Substitutions in a minibinder against an HTH arsR-type domain-containing protein

The target was an HTH arsR-type domain-containing protein.

Target sequence: MLDRRLAETYAAWFRALADATRVQILNLLAEHPEPMTVGQIVERVPVGQSTVSAHLKVLAEARFVLSDKRGTATLYRVNQRCVSCFPSAADLVMGKTPAEVEAMLP

Starting binder sequence: MSEQEEFQIFMKYFTKAMEAAIEEIKNASGSSDDEDAVDSLSDEELIKIFAEHFKVAEEKFEAEMS

This is the structural model for those sequences.
């Protein structure tokens, strides 16, 4: 039913979200009204700055998080469009058509 | 309701689903390290576990929005 290459793509997305600290960071960015620096994120999660930076790289590579430079600081925010499409991607895994998933991609 | 308020409600359930899937995987493997537990799963096992939790989260989200 599900094509192998499509399944590998979805597994990669789920693996990017399959860390409790990464989920906490994503949720924090989603709840916070303004984009956040790494230092601001470190103040609210139980891991150090190098770990937060590594998690943000994973989330950004999967397109769940966006970054923007403001002066000497990098600000991170949730990619709301990508995250909001995720239940539809789960529905595709469970039998929905590929066209609905493709509409969620940039 | 605004799109931002709707997104906040969505994130409440989506976050819970992700945490529940991770916890299920950790409990099954006996590992306390998320990456070790997840790395031990095939793509098919991973997809099945996450998809089941996301389906529950979608149902709860829809119920709150109705």
């Amino acid at each position: 039913m599900l094509d192998r290459r499509l399944a590998e793509t979805y597994a990669a997305w789920f693996r990017a979200l399959a860390d409790a600290t990464r989920v906490q960071i994503l949720n924090l960015l989603a709840e916070h009204p303004e984009p956040m620096t790494v230092g601001q994120i470190v103040e609210r999660v139980p891991v150090g700055q190098s770990t937060v930076s590594a998690h943000l790289k994973v989330l950004a590579e999967a397109r769940f998080v966006l970054s923007d430079k403001r002066g000497t600081a990098t600000l991170y925010r949730v990619n709301q469009r990508c995250v909001s499409c995720f239940p539809s991607a789960a529905d595709l895994v469970m039998g929905k058509t590929p066209a609905e998933v493709e509409a969620m991609l940039p | 309701m605004s799109e931002q308020e709707e997104f906040q409600i969505f994130m409440k359930y989506f976050t819970k689903a992700m945490e529940a899937a991770i916890e299920e995987i950790k409990n099954a493997s006996g590992s306390s390290d998320d990456e070790d537990a997840v790395d031990s799963l095939s793509d098919e096992e991973l997809i099945k576990i996450f998809a089941e939790h996301f389906k529950v989260a979608e149902e709860k989200f829809e119920a709150e929005m109705s």

All structures and binding outcomes described here were computed by a structure prediction model, and none was measured experimentally.

The first candidate put glycine in place of the binder's Phe54, a helix 3 residue that lay against target Phe14 and Phe86. Predicted binding was about the same, and the starting design remained the current lead. Gly54 only grazed target Phe86, which suggested that the ring had added little, or that new helix 1 contacts with target Val23 and Leu26 offset its loss.

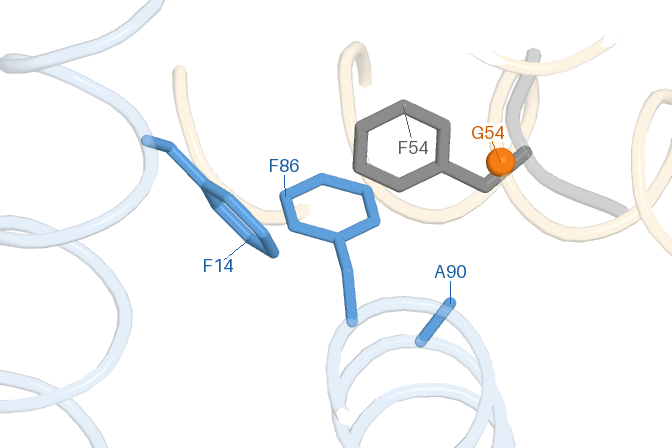
Glycine in place of binder Phe54, with the old side chain in gray, the new residue in orange and target Phe14, Phe86 and Ala90 in blue. Only one of the repeated predictions is pictured each time, with dashes for its possible hydrogen bonds; the discussion ignores those that don't recur across predictions.

The next candidate combined serine in place of Phe7 with tryptophan in place of Leu41. Phe7, in helix 1, had touched target Ala30, Val78, Gln80 and Val83, while Leu41, in a loop, had made a backbone hydrogen bond to target Arg15. The pair underperformed badly in silico and was dropped. The binder could no longer be placed reliably; lost aromatic packing, a crowded loop or both could have been responsible.

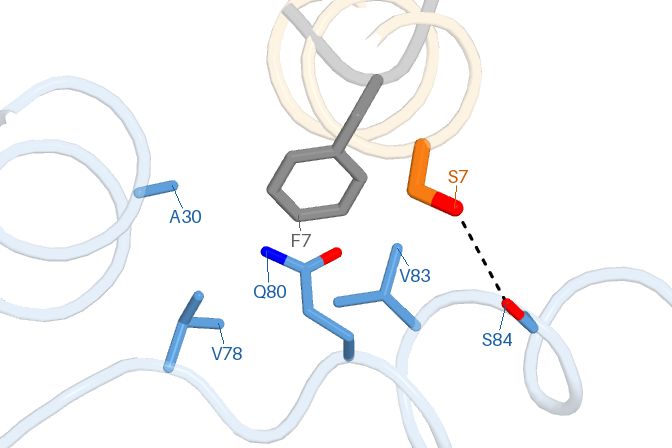
Serine in place of binder Phe7, with target Ala30, Val78, Gln80 and Val83.

Glutamine in place of Lys55 changed a helix 3 residue that only brushed target Met94. Predicted binding held level, so the current lead stayed. Glutamine made the same marginal contact, and the positive charge appeared to matter little.

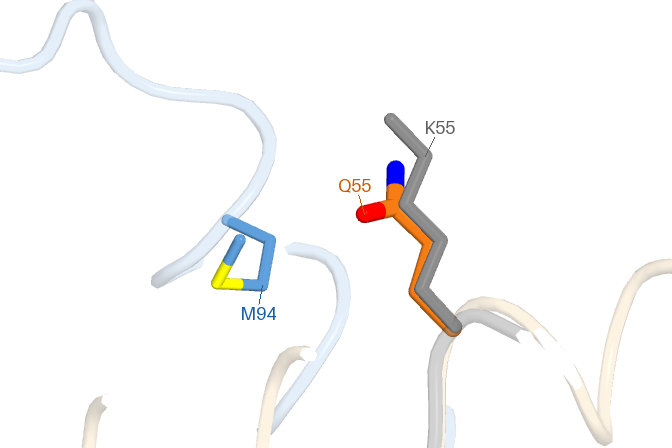
Glutamine in place of binder Lys55, near target Met94.

Tyrosine in place of Phe54 added a hydroxyl to the ring that met target Phe14 and Phe86. Predicted binding was stronger, and this candidate became the current lead. Tyr54 rested against target Phe86, Ser88, Ala89 and Leu92 and hydrogen-bonded to the backbone of target Pro87, while binder Met18 picked up target Phe14. Since removing the original ring had cost little, the gain probably came from the hydroxyl, which could anchor the ring beside a target loop with an available backbone partner.

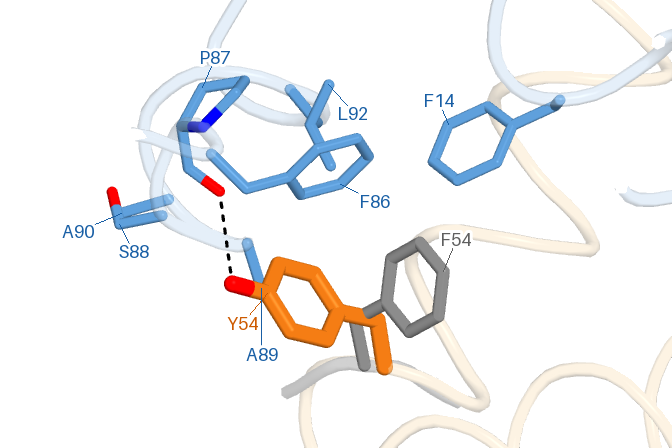
Tyrosine in place of binder Phe54, with target Phe14, Phe86, Pro87, Ser88, Ala89 and Leu92.

Another candidate had histidine in place of Tyr13, a helix 1 residue with no persistent target contact. It performed on a par with the current lead in silico and was not kept. Histidine did not engage the target either, consistent with a position outside the interface.

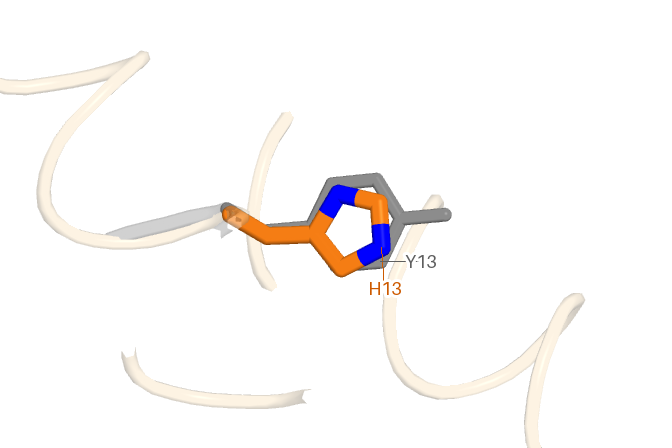
Histidine in place of binder Tyr13, with no target residue near enough to show.

Arginine in place of Glu58 reversed a charge in helix 3. In the current lead, the glutamate touched target Ser88 and Ala89 and hydrogen-bonded to the latter's backbone. Predicted binding was weaker, and glutamate stayed. Arg58 formed a salt bridge with target Asp91, but the old contacts disappeared, and binder Tyr54 lost target Ala89 and Leu92. The charge pair was apparently worth less than the close fit it displaced.

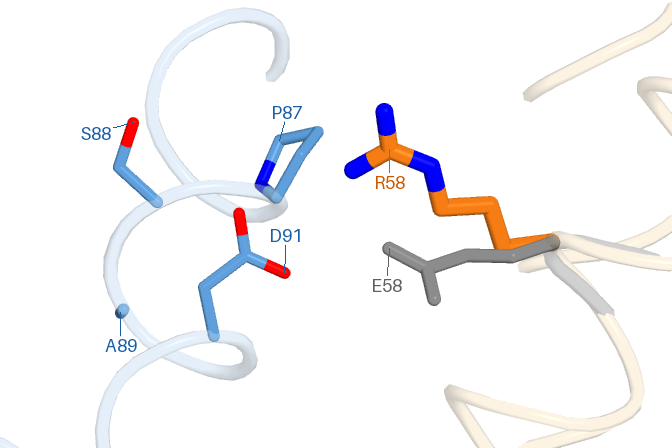
Arginine in place of binder Glu58, with target Ser88, Ala89 and Asp91.

Aspartate in place of Leu41 altered the loop residue whose backbone bonded to target Arg15. This candidate greatly underperformed the current lead in silico and was set aside. No reliable bound arrangement emerged. Although any residue could supply a backbone carbonyl, leucine's hydrophobic side chain may have held the loop in the shape needed to present it.

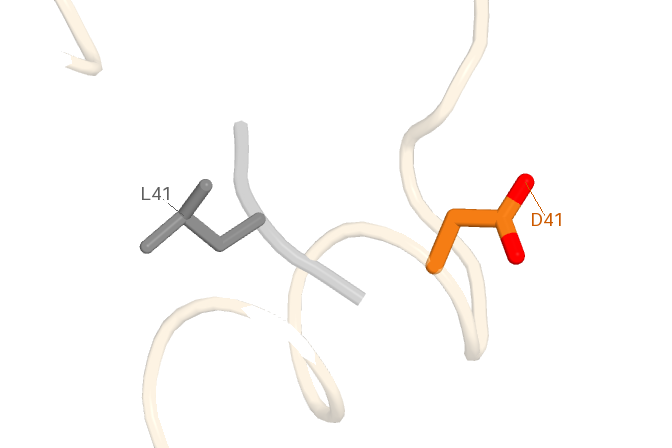
Aspartate in place of binder Leu41, overlaid on the earlier design's pose, with no target residue near enough to show.

In the same loop, tryptophan went in place of Ser42, which had made only glancing contact with target Arg15. Predicted binding was far weaker, so serine was retained. The model was unsure where the binder sat, leaving no contacts to interpret. Serine often caps the start of a helix, and a bulky indole just before helix 3 may have upset that geometry.

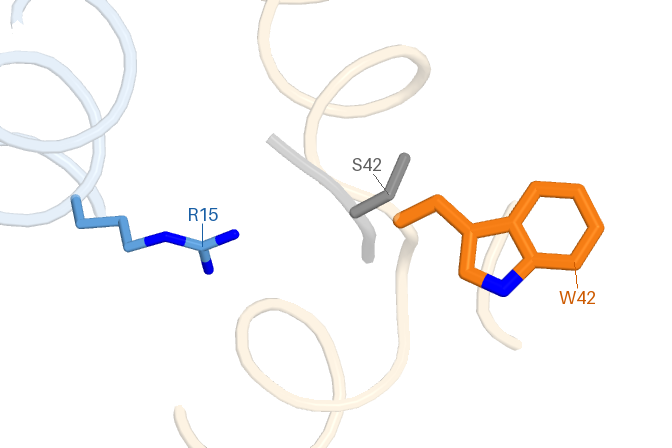
Tryptophan in place of binder Ser42, overlaid on the earlier design's pose near target Arg15.

A helix 3 candidate carried phenylalanine in place of Leu46 and valine in place of Ile47. Leu46 had contacted target Ala11, Phe14 and Arg15, and Ile47 had contacted target Ala7, Tyr10, Ala11 and Leu92. The candidate underperformed by a wide margin in silico and was discarded. Phe46 kept the same partners, while Val47 lost target Ala7 and Leu92 and gained target Phe14. Hydrogen bonds from binder Leu41 to target Arg15 and from binder Thr15 to target Asn27 vanished, though binder Asp39 gained a salt bridge to that arginine. The altered shapes may have shifted the binder's seating, but neither substitution could be singled out.

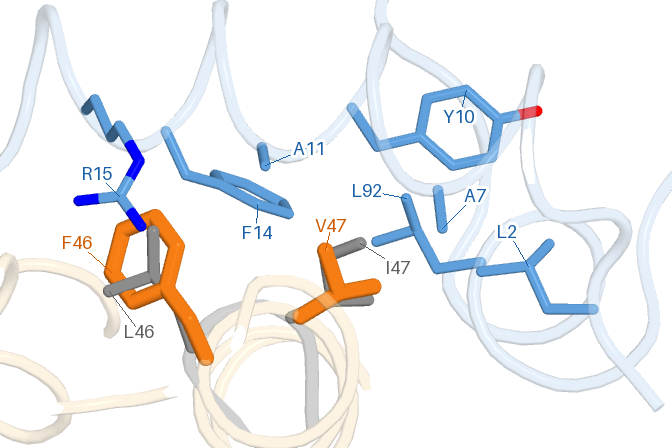
Phenylalanine in place of binder Leu46 and valine in place of Ile47, with target Ala7, Tyr10, Ala11, Phe14, Arg15 and Leu92.

Tryptophan in place of Phe50 enlarged a helix 3 ring that sat against target Phe14 and Ala18. Much weaker predicted binding followed, and the current lead stood. Trp50 kept target Phe14 and reached Phe86 and Leu92, but left Ala18. These contacts did not readily explain so large a loss; perhaps the site suited the size of a phenyl ring.

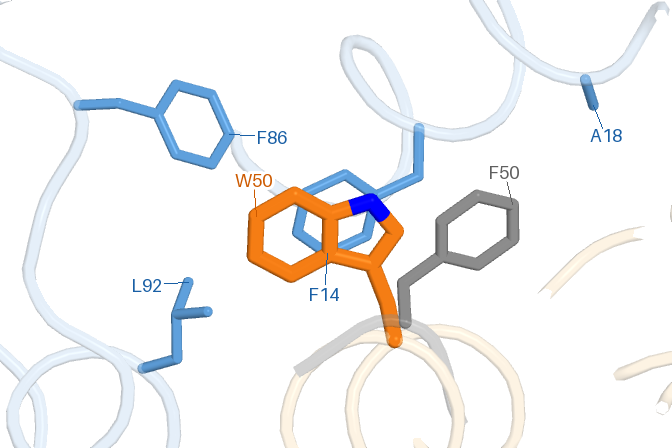
Tryptophan in place of binder Phe50, with target Phe14, Ala18, Phe86 and Leu92.

Next came isoleucine in place of Glu44, a helix 3 residue without a lasting target contact. This candidate underperformed in silico and was not carried forward. Ile44 merely skimmed target Leu2 and Ala7, while binder Ala51 and Tyr54 lost target Leu92 and binder Met18 lost target Phe14. A hydrophobic group at the rim seemingly buried too little to make up for those losses.

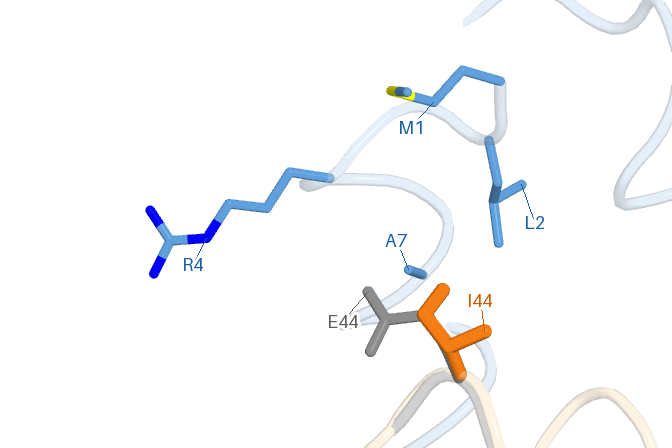
Isoleucine in place of binder Glu44, with target Met1, Leu2, Arg4 and Ala7.

A helix 1 candidate had leucine in place of both Gln8 and Glu19. Gln8 had hydrogen-bonded to the backbone of target Ala30, and Glu19 had leaned on target Val23. The pair outperformed the current lead in silico, and both substitutions were carried forward with Tyr54. Leu8 traded the hydrogen bond for contact with target Glu31, Leu19 covered target Ala20 and Val23, and binder Phe7 regained target Ala30. Leucine plausibly suited the nonpolar alanine and valine better than glutamate had, although neither substitution was tested alone.

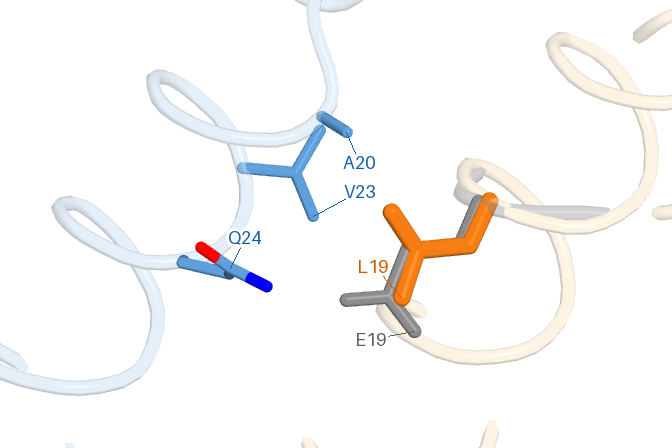
Leucine in place of binder Glu19, with target Ala20, Val23 and Gln24.

Alanine in place of Val38 trimmed a helix 2 residue that touched target Ala18 and bonded through its backbone to target Arg15. Predicted binding was stronger, making this the current lead. Ala38 kept the hydrogen bond and gave up the side-chain contact, so the contacts alone did not explain the gain. Alanine favors helices more than valine does and may have steadied this stretch of backbone.

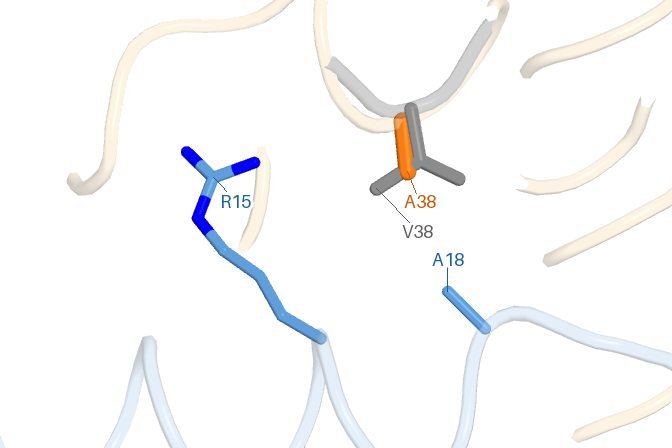
Alanine in place of binder Val38, with target Arg15 and Ala18.

Asparagine in place of Leu46 was then paired with alanine in place of Tyr54. Leu46 had met target Ala11, Phe14 and Arg15, while Tyr54 had touched target Phe86, Ser88, Ala89 and Leu92 and bonded to the Pro87 backbone. Predicted binding was far weaker, and neither was kept. Asn46 had no stable partner, Ala54 reached only target Phe86, and binder Ala38 and Leu41 lost their backbone bonds to target Arg15. Lost hydrophobic burial and hydrogen bonding probably both contributed, though each substitution's share was unknown.

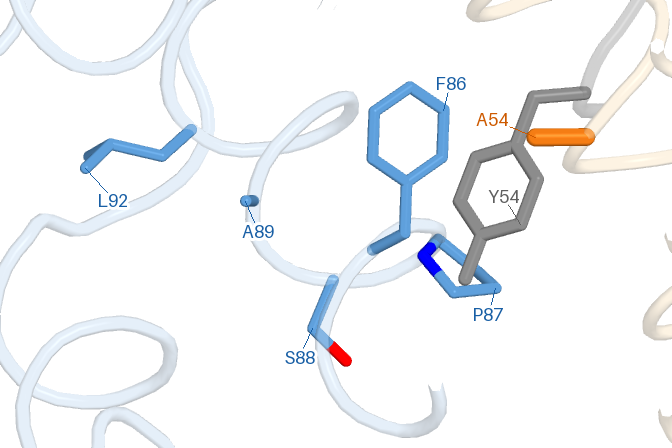
Alanine in place of binder Tyr54, with target Phe86, Pro87, Ser88, Ala89 and Leu92.

Arginine in place of Phe50 put a charged side chain where the ring had met target Phe14 and Ala18. In silico it underperformed severely and was rejected. The model found no dependable placement for the binder. Burying a charge on this nonpolar patch was probably costly, and together with the tryptophan result this suggested a need for both hydrophobicity and a particular shape.

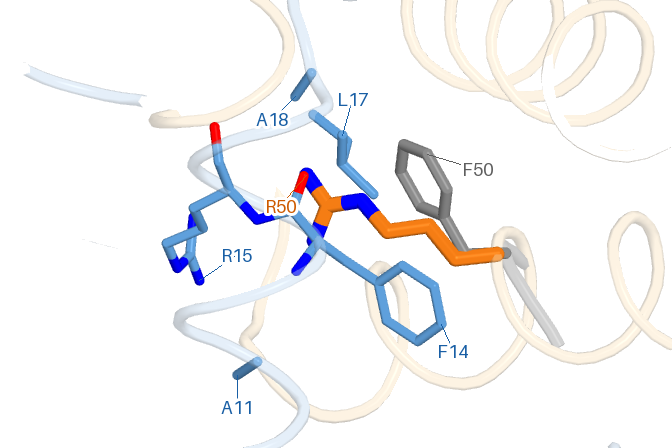
Arginine in place of binder Phe50, overlaid on the earlier design's pose, with target Ala11, Phe14, Arg15, Leu17 and Ala18.

Another candidate put leucine in place of Phe7 and methionine in place of the binder's Phe14, both in helix 1. The former ring had covered target Ala30, Val78, Gln80 and Val83, and the latter target Leu17 and Phe86. Predicted binding was much weaker, leaving the current lead unchanged. Leu7 lost target Val78 and Val83, and Met14 lost target Leu17. The slimmer side chains apparently covered less nonpolar surface, but their effects were not separated.

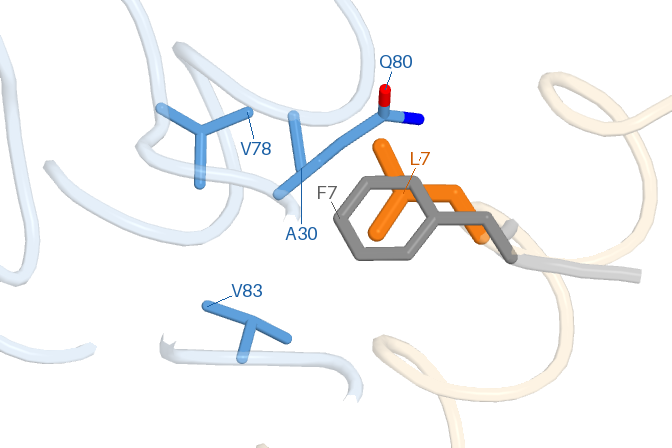
Leucine in place of binder Phe7, with target Ala30, Val78, Gln80 and Val83.

The best design overall carried leucine in place of Gln8 and Glu19, alanine in place of Val38 and tyrosine in place of Phe54. Its predicted binding was far stronger than that of the start, and its interface was modelled with confidence.

Final binder sequence: MSEQEEFLIFMKYFTKAMLAAIEEIKNASGSSDDEDAADSLSDEELIKIFAEHYKVAEEKFEAEMS

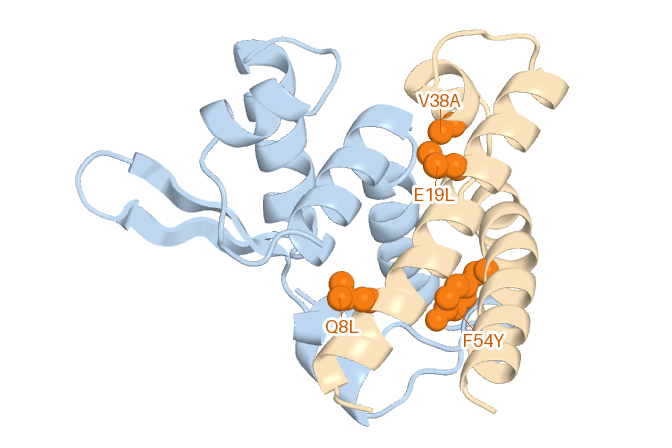
The final complex, with the target in pale blue, the binder in pale orange and the side chains that differ from the start as orange spheres.

Taken together, the predictions favored a closely fitted hydrophobic face on binder helices 1 and 3. In helix 1, that meant phenylalanine at positions 7 and 14 and leucine at 8 and 19, all judged only in paired substitutions. In helix 3, it meant phenylalanine at 50 against target Phe14 and Ala18, with leucine and isoleucine at 46 and 47, likewise tested only in pairs. The favored polar contacts involved backbone atoms: binder Tyr54 and Glu58 bonded to the target's main chain at Pro87 and Ala89, while the main chain of a small Ala38 and of Leu41 held target Arg15.

The predictions argued against charge at binder position 41, bulk at 42, isoleucine at 44, a larger or charged residue at 50 and arginine at 58. Positions 13 and 55 tolerated the substitutions tried. Added bulk or a new salt bridge was not favored when it came at the expense of the existing fit.